Scientist: The target is a CGNR zinc finger domain-containing protein from an unclassified Rhizobium.

Target sequence: MAKSVEDMRLSGGHPALDFVNTVDSRRNRWGPDFLTDYVDLITFSRRVDLVSDAQAAGLTQMAKENPAAAATALEASVELRECLYRVFLNEDAGGKPKMDDIAYIGAVATSARGRQVFTQRSAAWTWAHEIETPADLVHVLSSSAAELLETRSERRPVKECKGDNCGWLFLDRSKGGRRIWCSEESCGVHSRVKKFRSS

Starting nanobody: QVQLVESGGGLVQPGGSLRLSCAASRSINPNIRAGWYRQAPGKERESVASHYGGRVTIYADSVKGRFTISRDNAKNTVYLQMNSLKPEDTAVYYCTTLDLGSLVRSWGQGTQVTVSS

Backbone model:
Amino acid sequence: MAKSVEDMRLSGGHPALDFVNTVDSRRNRWGPDFLTDYVDLITFSRRVDLVSDAQAAGLTQMAKENPAAAATALEASVELRECLYRVFLNEDAGGKPKMDDIAYIGAVATSARGRQVFTQRSAAWTWAHEIETPADLVHVLSSSAAELLETRSERRPVKECKGDNCGWLFLDRSKGGRRIWCSEESCGVHSRVKKFRSS
Amino acid sequence: QVQLVESGGGLVQPGGSLRLSCAASRSINPNIRAGWYRQAPGKERESVASHYGGRVTIYADSVKGRFTISRDNAKNTVYLQMNSLKPEDTAVYYCTTLDLGSLVRSWGQGTQVTVSS
Repeated sequence: MAKSVEDMRLSGGHPALDFVNTVDSRRNRWGPDFLTDYVDLITFSRRVDLVSDAQAAGLTQMAKENPAAAATALEASVELRECLYRVFLNEDAGGKPKMDDIAYIGAVATSARGRQVFTQRSAAWTWAHEIETPADLVHVLSSSAAELLETRSERRPVKECKGDNCGWLFLDRSKGGRRIWCSEESCGVHSRVKKFRSS
Repeated sequence: QVQLVESGGGLVQPGGSLRLSCAASRSINPNIRAGWYRQAPGKERESVASHYGGRVTIYADSVKGRFTISRDNAKNTVYLQMNSLKPEDTAVYYCTTLDLGSLVRSWGQGTQVTVSS
């Protein structure tokens, strides 16, 4: 099984859900948190294409130059991740999210929008994140999460994986909306070994 | 980093009122979220009220209509007005700020509020 952000499955269907899934299990406290230091956050963010290779290298250097800022950013990222977990878990349950979680996500994402610059990429103009401090990686993550929340009426629902030792969150893009595992190849196979096989 | 000092706690009868104050060591600008948390004995710290830049205020369901967060930027002070106090409001109340740019969070030392007959 995965031991790090480098090895973990990217089964969420969106970078913000993969971020929530940076723990071995949401149902079991025996598996590790995959975010053990700021470099893990950089590695994760690169894997999900939220930062470029050049940006990841720059963030690595910033963390070496200012370990306190990197540690603060890691703590903030974990707080954001847990807020997102509660909010999206409530989406699956049909419940109301805690307004403090929504307010935290929104406040960080609003700050993130204020740190974007309007720049030209090829023939198109776009908003790009300005990466100047270790905290800016958390701003990038919050912006990705806010996009997922903003598009709720147009996207598929977020669901909790029904695997016994999983509980990861994923977008159910299946045609019938009946997907119950974040990964057929892991959680689906494990559940069928415990129950009658389907043919 | 902002230093925060709470005051205004104390013993009050059920139905009474208190106003908590939180003095900040430097200016509280619009990019700083201010809030109040509380922790009762044996319980986890919980959010009570949050104030971002003067436009968004969030209250725990248990205090809505009874508590009001506000700020006085000229005095670098955040307030929590607590009315219709109940025994279940008994807790240590903490002022907190979050700088939304650096993501540095600051906490005060806390002030005790006891609601008892």

Colleague: All structures and changes in binding here are predicted, not measured.

Scientist: Numbering each chain sequentially, what does L100G do in the binder's CDR3?

Colleague: L100 rests against target A107, and its backbone hydrogen-bonds to S111 and H139. With glycine, the modelled interface deteriorates sharply, leaving no reliable pose. Glycine probably sacrifices packing and loosens the backbone that makes those bonds.

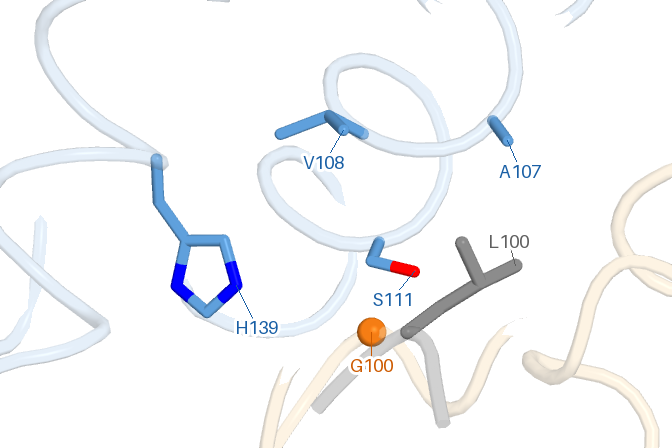
L100G near target A107, V108, S111 and H139, with the old side chain gray, the new residue orange and the target blue. The close-ups each come from a single predicted structure, whose polar contacts are dashed; a bond that most other predictions lack is treated as absent in the text.

Scientist: What about R33K/L100N?

Colleague: Besides changing that leucine, this alters CDR1's R33, which forms a salt bridge with target D100. The modelled interface deteriorates greatly, with no dependable placement. Polar asparagine may suit the nonpolar patch poorly, though lysine could also contribute.

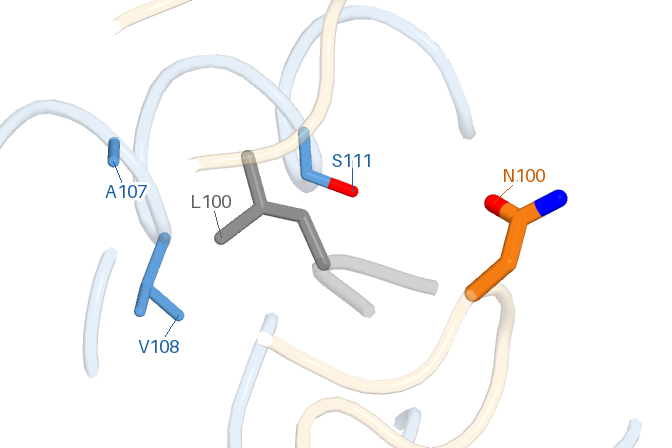
L100N laid onto the earlier pose, beside target A107, V108 and S111.

Scientist: And L103W/R105N?

Colleague: In CDR3, L103 nestles among target A76, V108, A135 and V138, while R105 pairs with E79. There is a large deterioration of the modelled interface, and the pose is uncertain. Tryptophan may overfill this pocket between helices, but the charge pair is removed too.

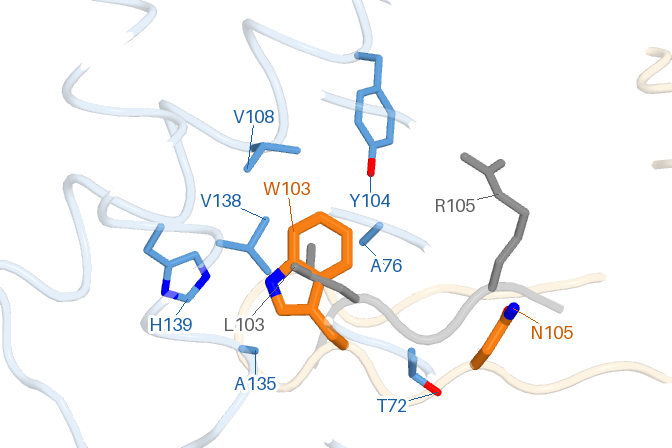
L103W/R105N with target A76, V108, A135 and V138.

Scientist: How does G101H fare?

Colleague: Binder G101 only grazes target S111, A135 and H139. The modelled interface is essentially unchanged, so the starting design remains the running best. H101's backbone bonds to H139 and binder I58 gains contact with target D100, without evident benefit.

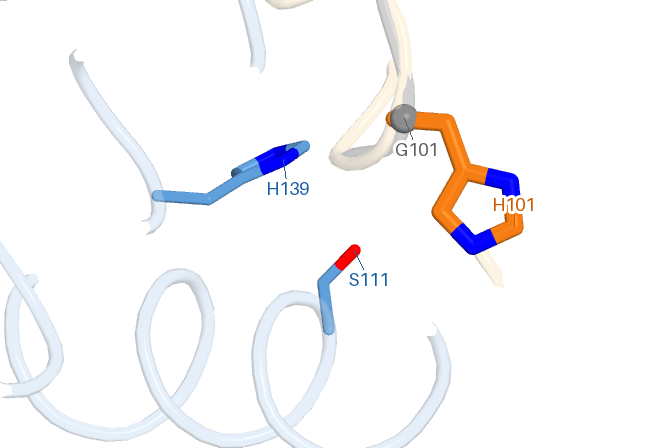
G101H beside target S111 and H139.

Scientist: What happens with G101Q/L103W?

Colleague: These replace the same glycine and the pocket leucine. The modelled interface deteriorates severely, and no convincing pose emerges. Tryptophan at 103 again falls under suspicion, though neither mutant isolates it.

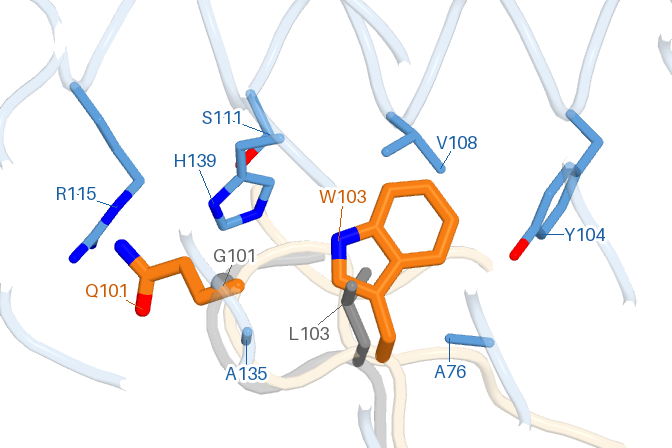
G101Q/L103W laid onto the earlier pose, near target A76, V108, S111 and H139.

Scientist: What of Y52I/S102F?

Colleague: Y52, in CDR2, has no persistent target contact, and S102 just brushes target T72 and A135. The modelled interface deteriorates markedly, with the placement unresolved. Those sparse contacts do not explain it.

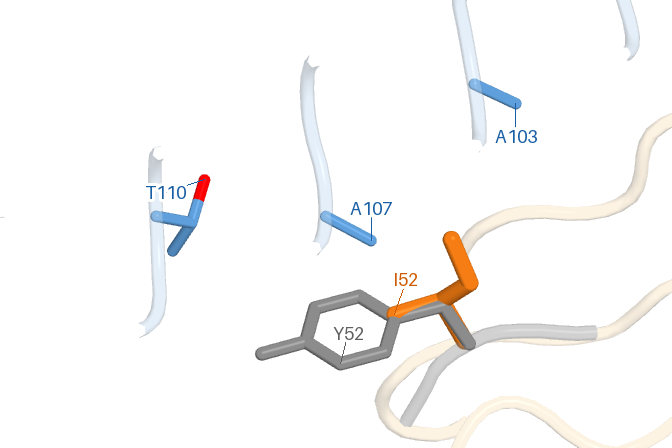
Y52I laid onto the earlier pose, near target A103, A107 and T110.

Scientist: And I58N/L103M?

Colleague: CDR2's I58 lies against target M99 and A103, while L103 occupies the pocket. The modelled interface deteriorates heavily, leaving no trustworthy contacts. Asparagine may spoil nonpolar packing, or flexible methionine may fit the pocket less well.

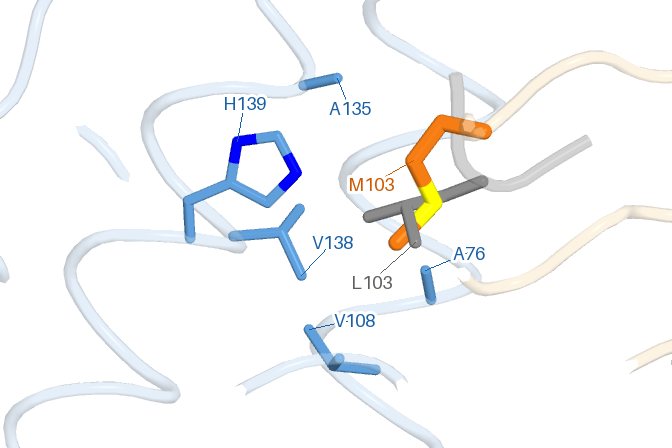
L103M among target A76, V108, A135, V138 and H139.

Scientist: What does S50R/L98R do?

Colleague: S50, in CDR2, lightly touches target D100, and L98, in CDR3, leans on Y104. This mutant's modelled interface deteriorates drastically and has no settled pose. Long, charged side chains may be hard to accommodate here, despite the acidic residues nearby.

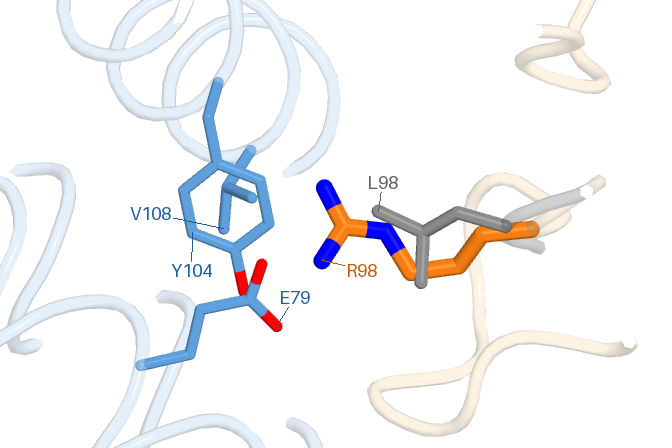
L98R laid onto the earlier pose, near target E79, Y104 and V108.

Scientist: How about V56I/L103F?

Colleague: CDR2's V56 makes no lasting contact, and L103 sits in the pocket around target V108. The modelled interface improves, making this the running best. F103 keeps the pocket contacts and adds H139, while I56 grazes A103. Binder N31 now hydrogen-bonds to target S111 and binder Y52 meets Y104, although binder S47 loses its bond to D100 and L98 leaves Y104. A flat phenyl ring plausibly fills the pocket better, but the replacements cannot be credited separately.

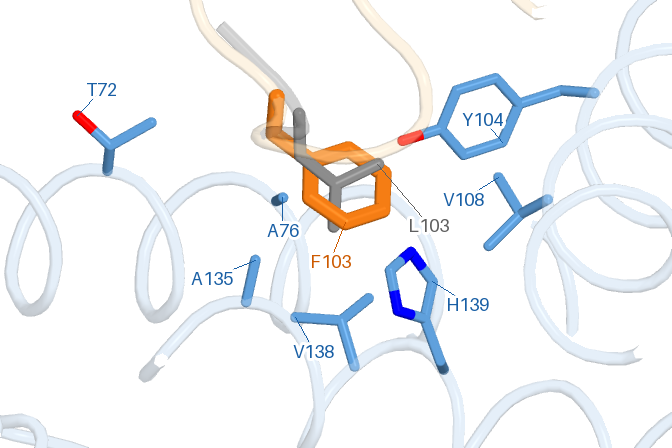
L103F among target A76, V108, A135, V138 and H139.

Scientist: From there, what does G101D do?

Colleague: The glycine still skims target S111, A135 and H139. The modelled interface holds about level, so the replacement is not kept. D101 hydrogen-bonds to S111 and, through its backbone, to H139, and binder L98 regains target Y104. The cost of shedding water from aspartate may offset these gains.

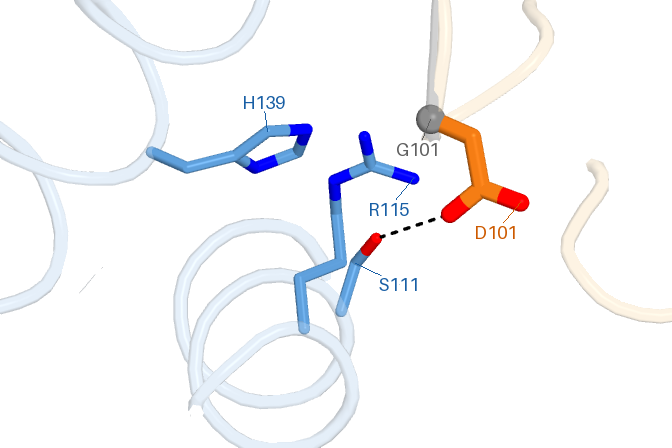
G101D beside target S111, R115 and H139.

Scientist: And G101N/F103P?

Colleague: That changes the lightly contacting glycine and the ring in the pocket. The modelled interface deteriorates steeply, without a credible pose. Proline probably leaves the pocket underfilled and constrains the loop, though asparagine's share is unknown.

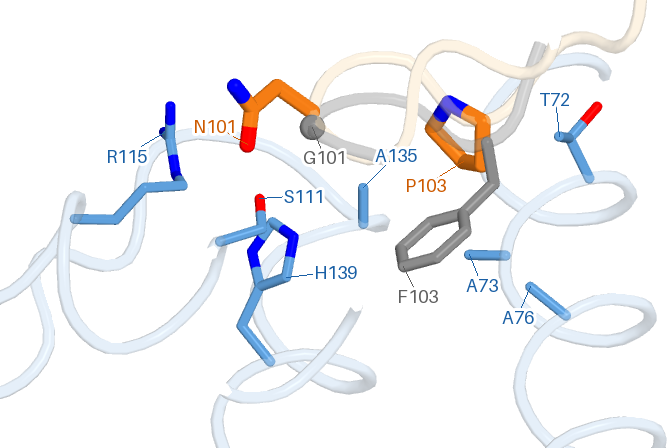
G101N/F103P laid onto the earlier pose, near target A76, S111, A135 and H139.

Scientist: What about N31Y/G101L?

Colleague: N31, in CDR1, hydrogen-bonds to target S111, which G101 also grazes. The modelled interface deteriorates. The binder adopts a different pose, with Y31 against target Y104 and L101 against Y104, A107 and V108. Losing the hydrogen bond while adding nonpolar bulk may encourage this poorer arrangement.

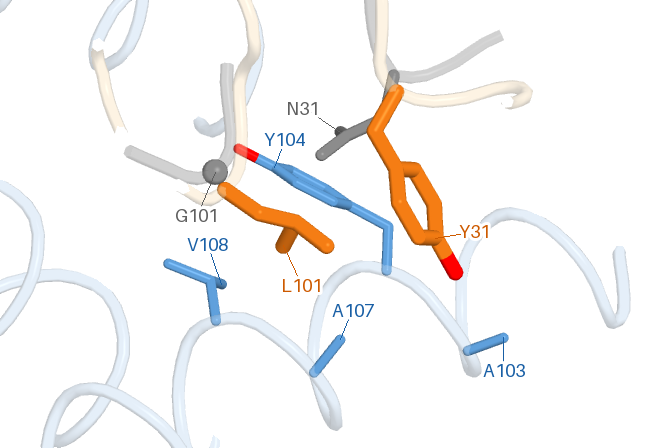
N31Y/G101L near target A103, Y104, A107 and V108, with the old binder laid onto the new pose.

Scientist: How does L100F fare?

Colleague: L100 still touches target A107, with backbone bonds to S111 and H139. The modelled interface improves, and L100F joins the running best. F100 preserves those bonds and spreads across Y104, A107 and V108. Binder N31 gains a bond to A107's backbone and contact with T110, while I56 takes over from I58 against target A103. The ring probably covers this nonpolar helix face more fully.

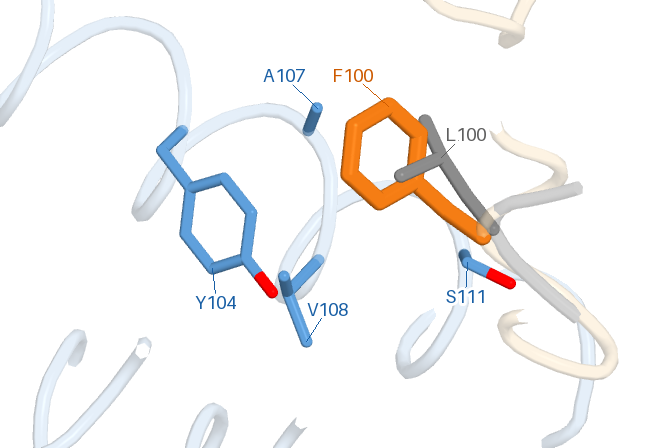
L100F with target Y104, A107, V108 and S111.

Scientist: What happens with Y52F/S102Y?

Colleague: Y52 now hydrogen-bonds to target D100 and lies against A103, Y104 and A107, while S102 brushes T72 and A135. The modelled interface deteriorates greatly, and the pose becomes unreliable. Losing the tyrosine hydroxyl could matter, as could crowding at 102, where the earlier aromatic replacement also accompanies a large setback.

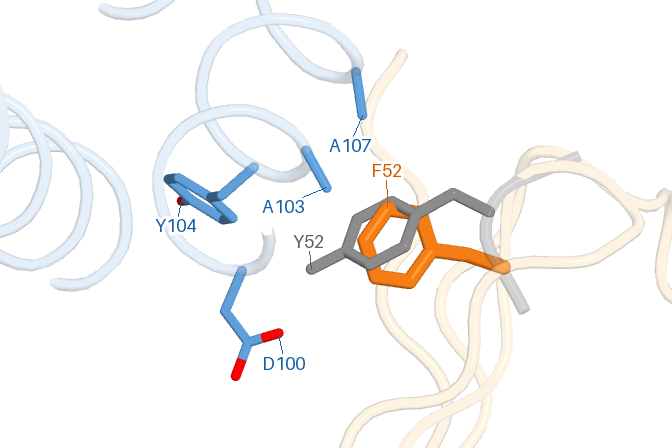
Y52F beside target D100, A103, Y104 and A107.

Scientist: And I58M/F100L?

Colleague: I58 contacts target M99 and D100, and F100 covers Y104, A107 and V108. A severe deterioration of the modelled interface follows, with no clear placement. Restoring leucine presumably gives up the ring's benefit, and methionine may add its own cost.

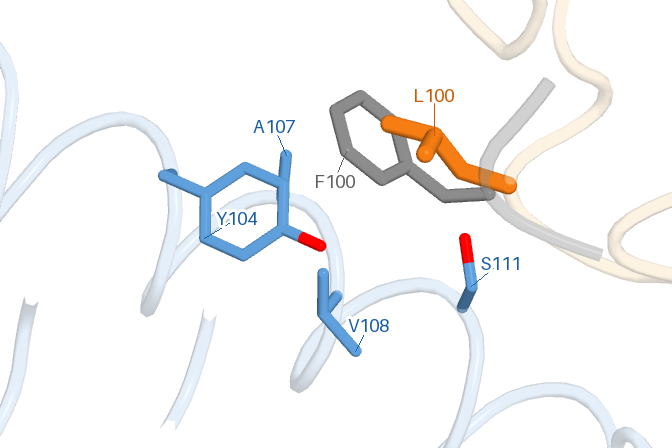
F100L with target Y104, A107, V108 and S111.

Scientist: What of F100W/S102P?

Colleague: These replace that same ring and the serine near target T72 and A135. The modelled interface deteriorates sharply, leaving the contacts uncertain. Tryptophan may be too large, or proline may distort CDR3.

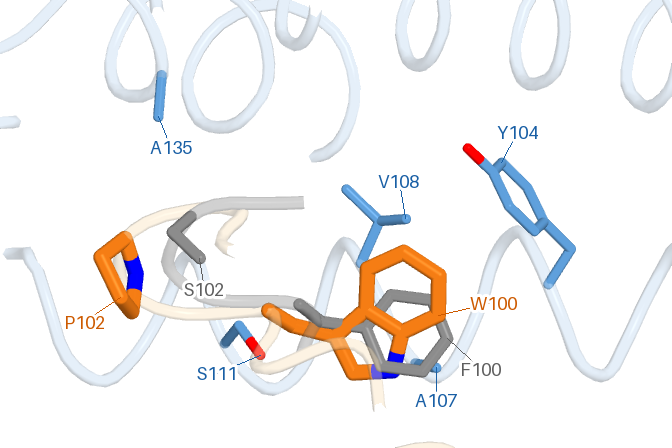
F100W/S102P near target Y104, A107, V108, S111 and A135.

Scientist: What does G101D/R105S do?

Colleague: G101 grazes target S111, A135 and H139, and R105 forms the salt bridge with E79. The modelled interface improves, so both replacements enter the running best. D101 hydrogen-bonds to S111, while S105 has no consistent partner, suggesting the bridge is dispensable here. Since G101D alone is neutral in the earlier background, the gain could reflect R105S, the neighbouring F100 or their combination with aspartate.

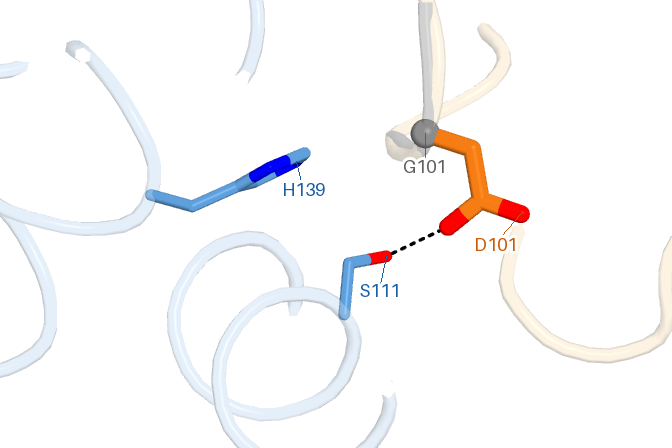
G101D beside target S111 and H139.

Scientist: Which design is best overall?

Colleague: The one carrying V56I/L100F/G101D/L103F/R105S. Its modelled interface is confidently predicted and improves greatly on the start.

Final sequence: QVQLVESGGGLVQPGGSLRLSCAASRSINPNIRAGWYRQAPGKERESVASHYGGRITIYADSVKGRFTISRDNAKNTVYLQMNSLKPEDTAVYYCTTLDFDSFVSSWGQGTQVTVSS

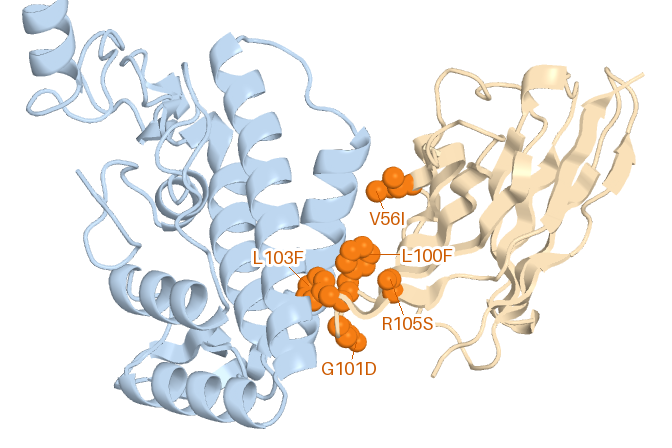
The whole final complex, with the target pale blue, the binder pale orange and side chains differing from the start as orange spheres.

Scientist: What does this target want from a binder?

Colleague: The predictions favor phenylalanine at binder 100, across target Y104, A107 and V108 with its backbone bonded to S111 and H139, and at binder 103, in the pocket of A76, V108, A135, V138 and H139. Only the first is shown to help by itself.

Around that core, they favor a tyrosine at binder 52 that packs against the helix and bonds to target D100, a nonpolar isoleucine at 58 against M99, and small hydrogen-bonding residues, N31 and D101, beside target S111. Binder 105 need not be charged.

They disfavor glycine at binder 100. With less certainty, because the replacements come in pairs, they also argue against asparagine at 58 or 100, tryptophan at 100 or 103, proline at 102 or 103, aromatic rings at 102, and arginine at 50 or 98.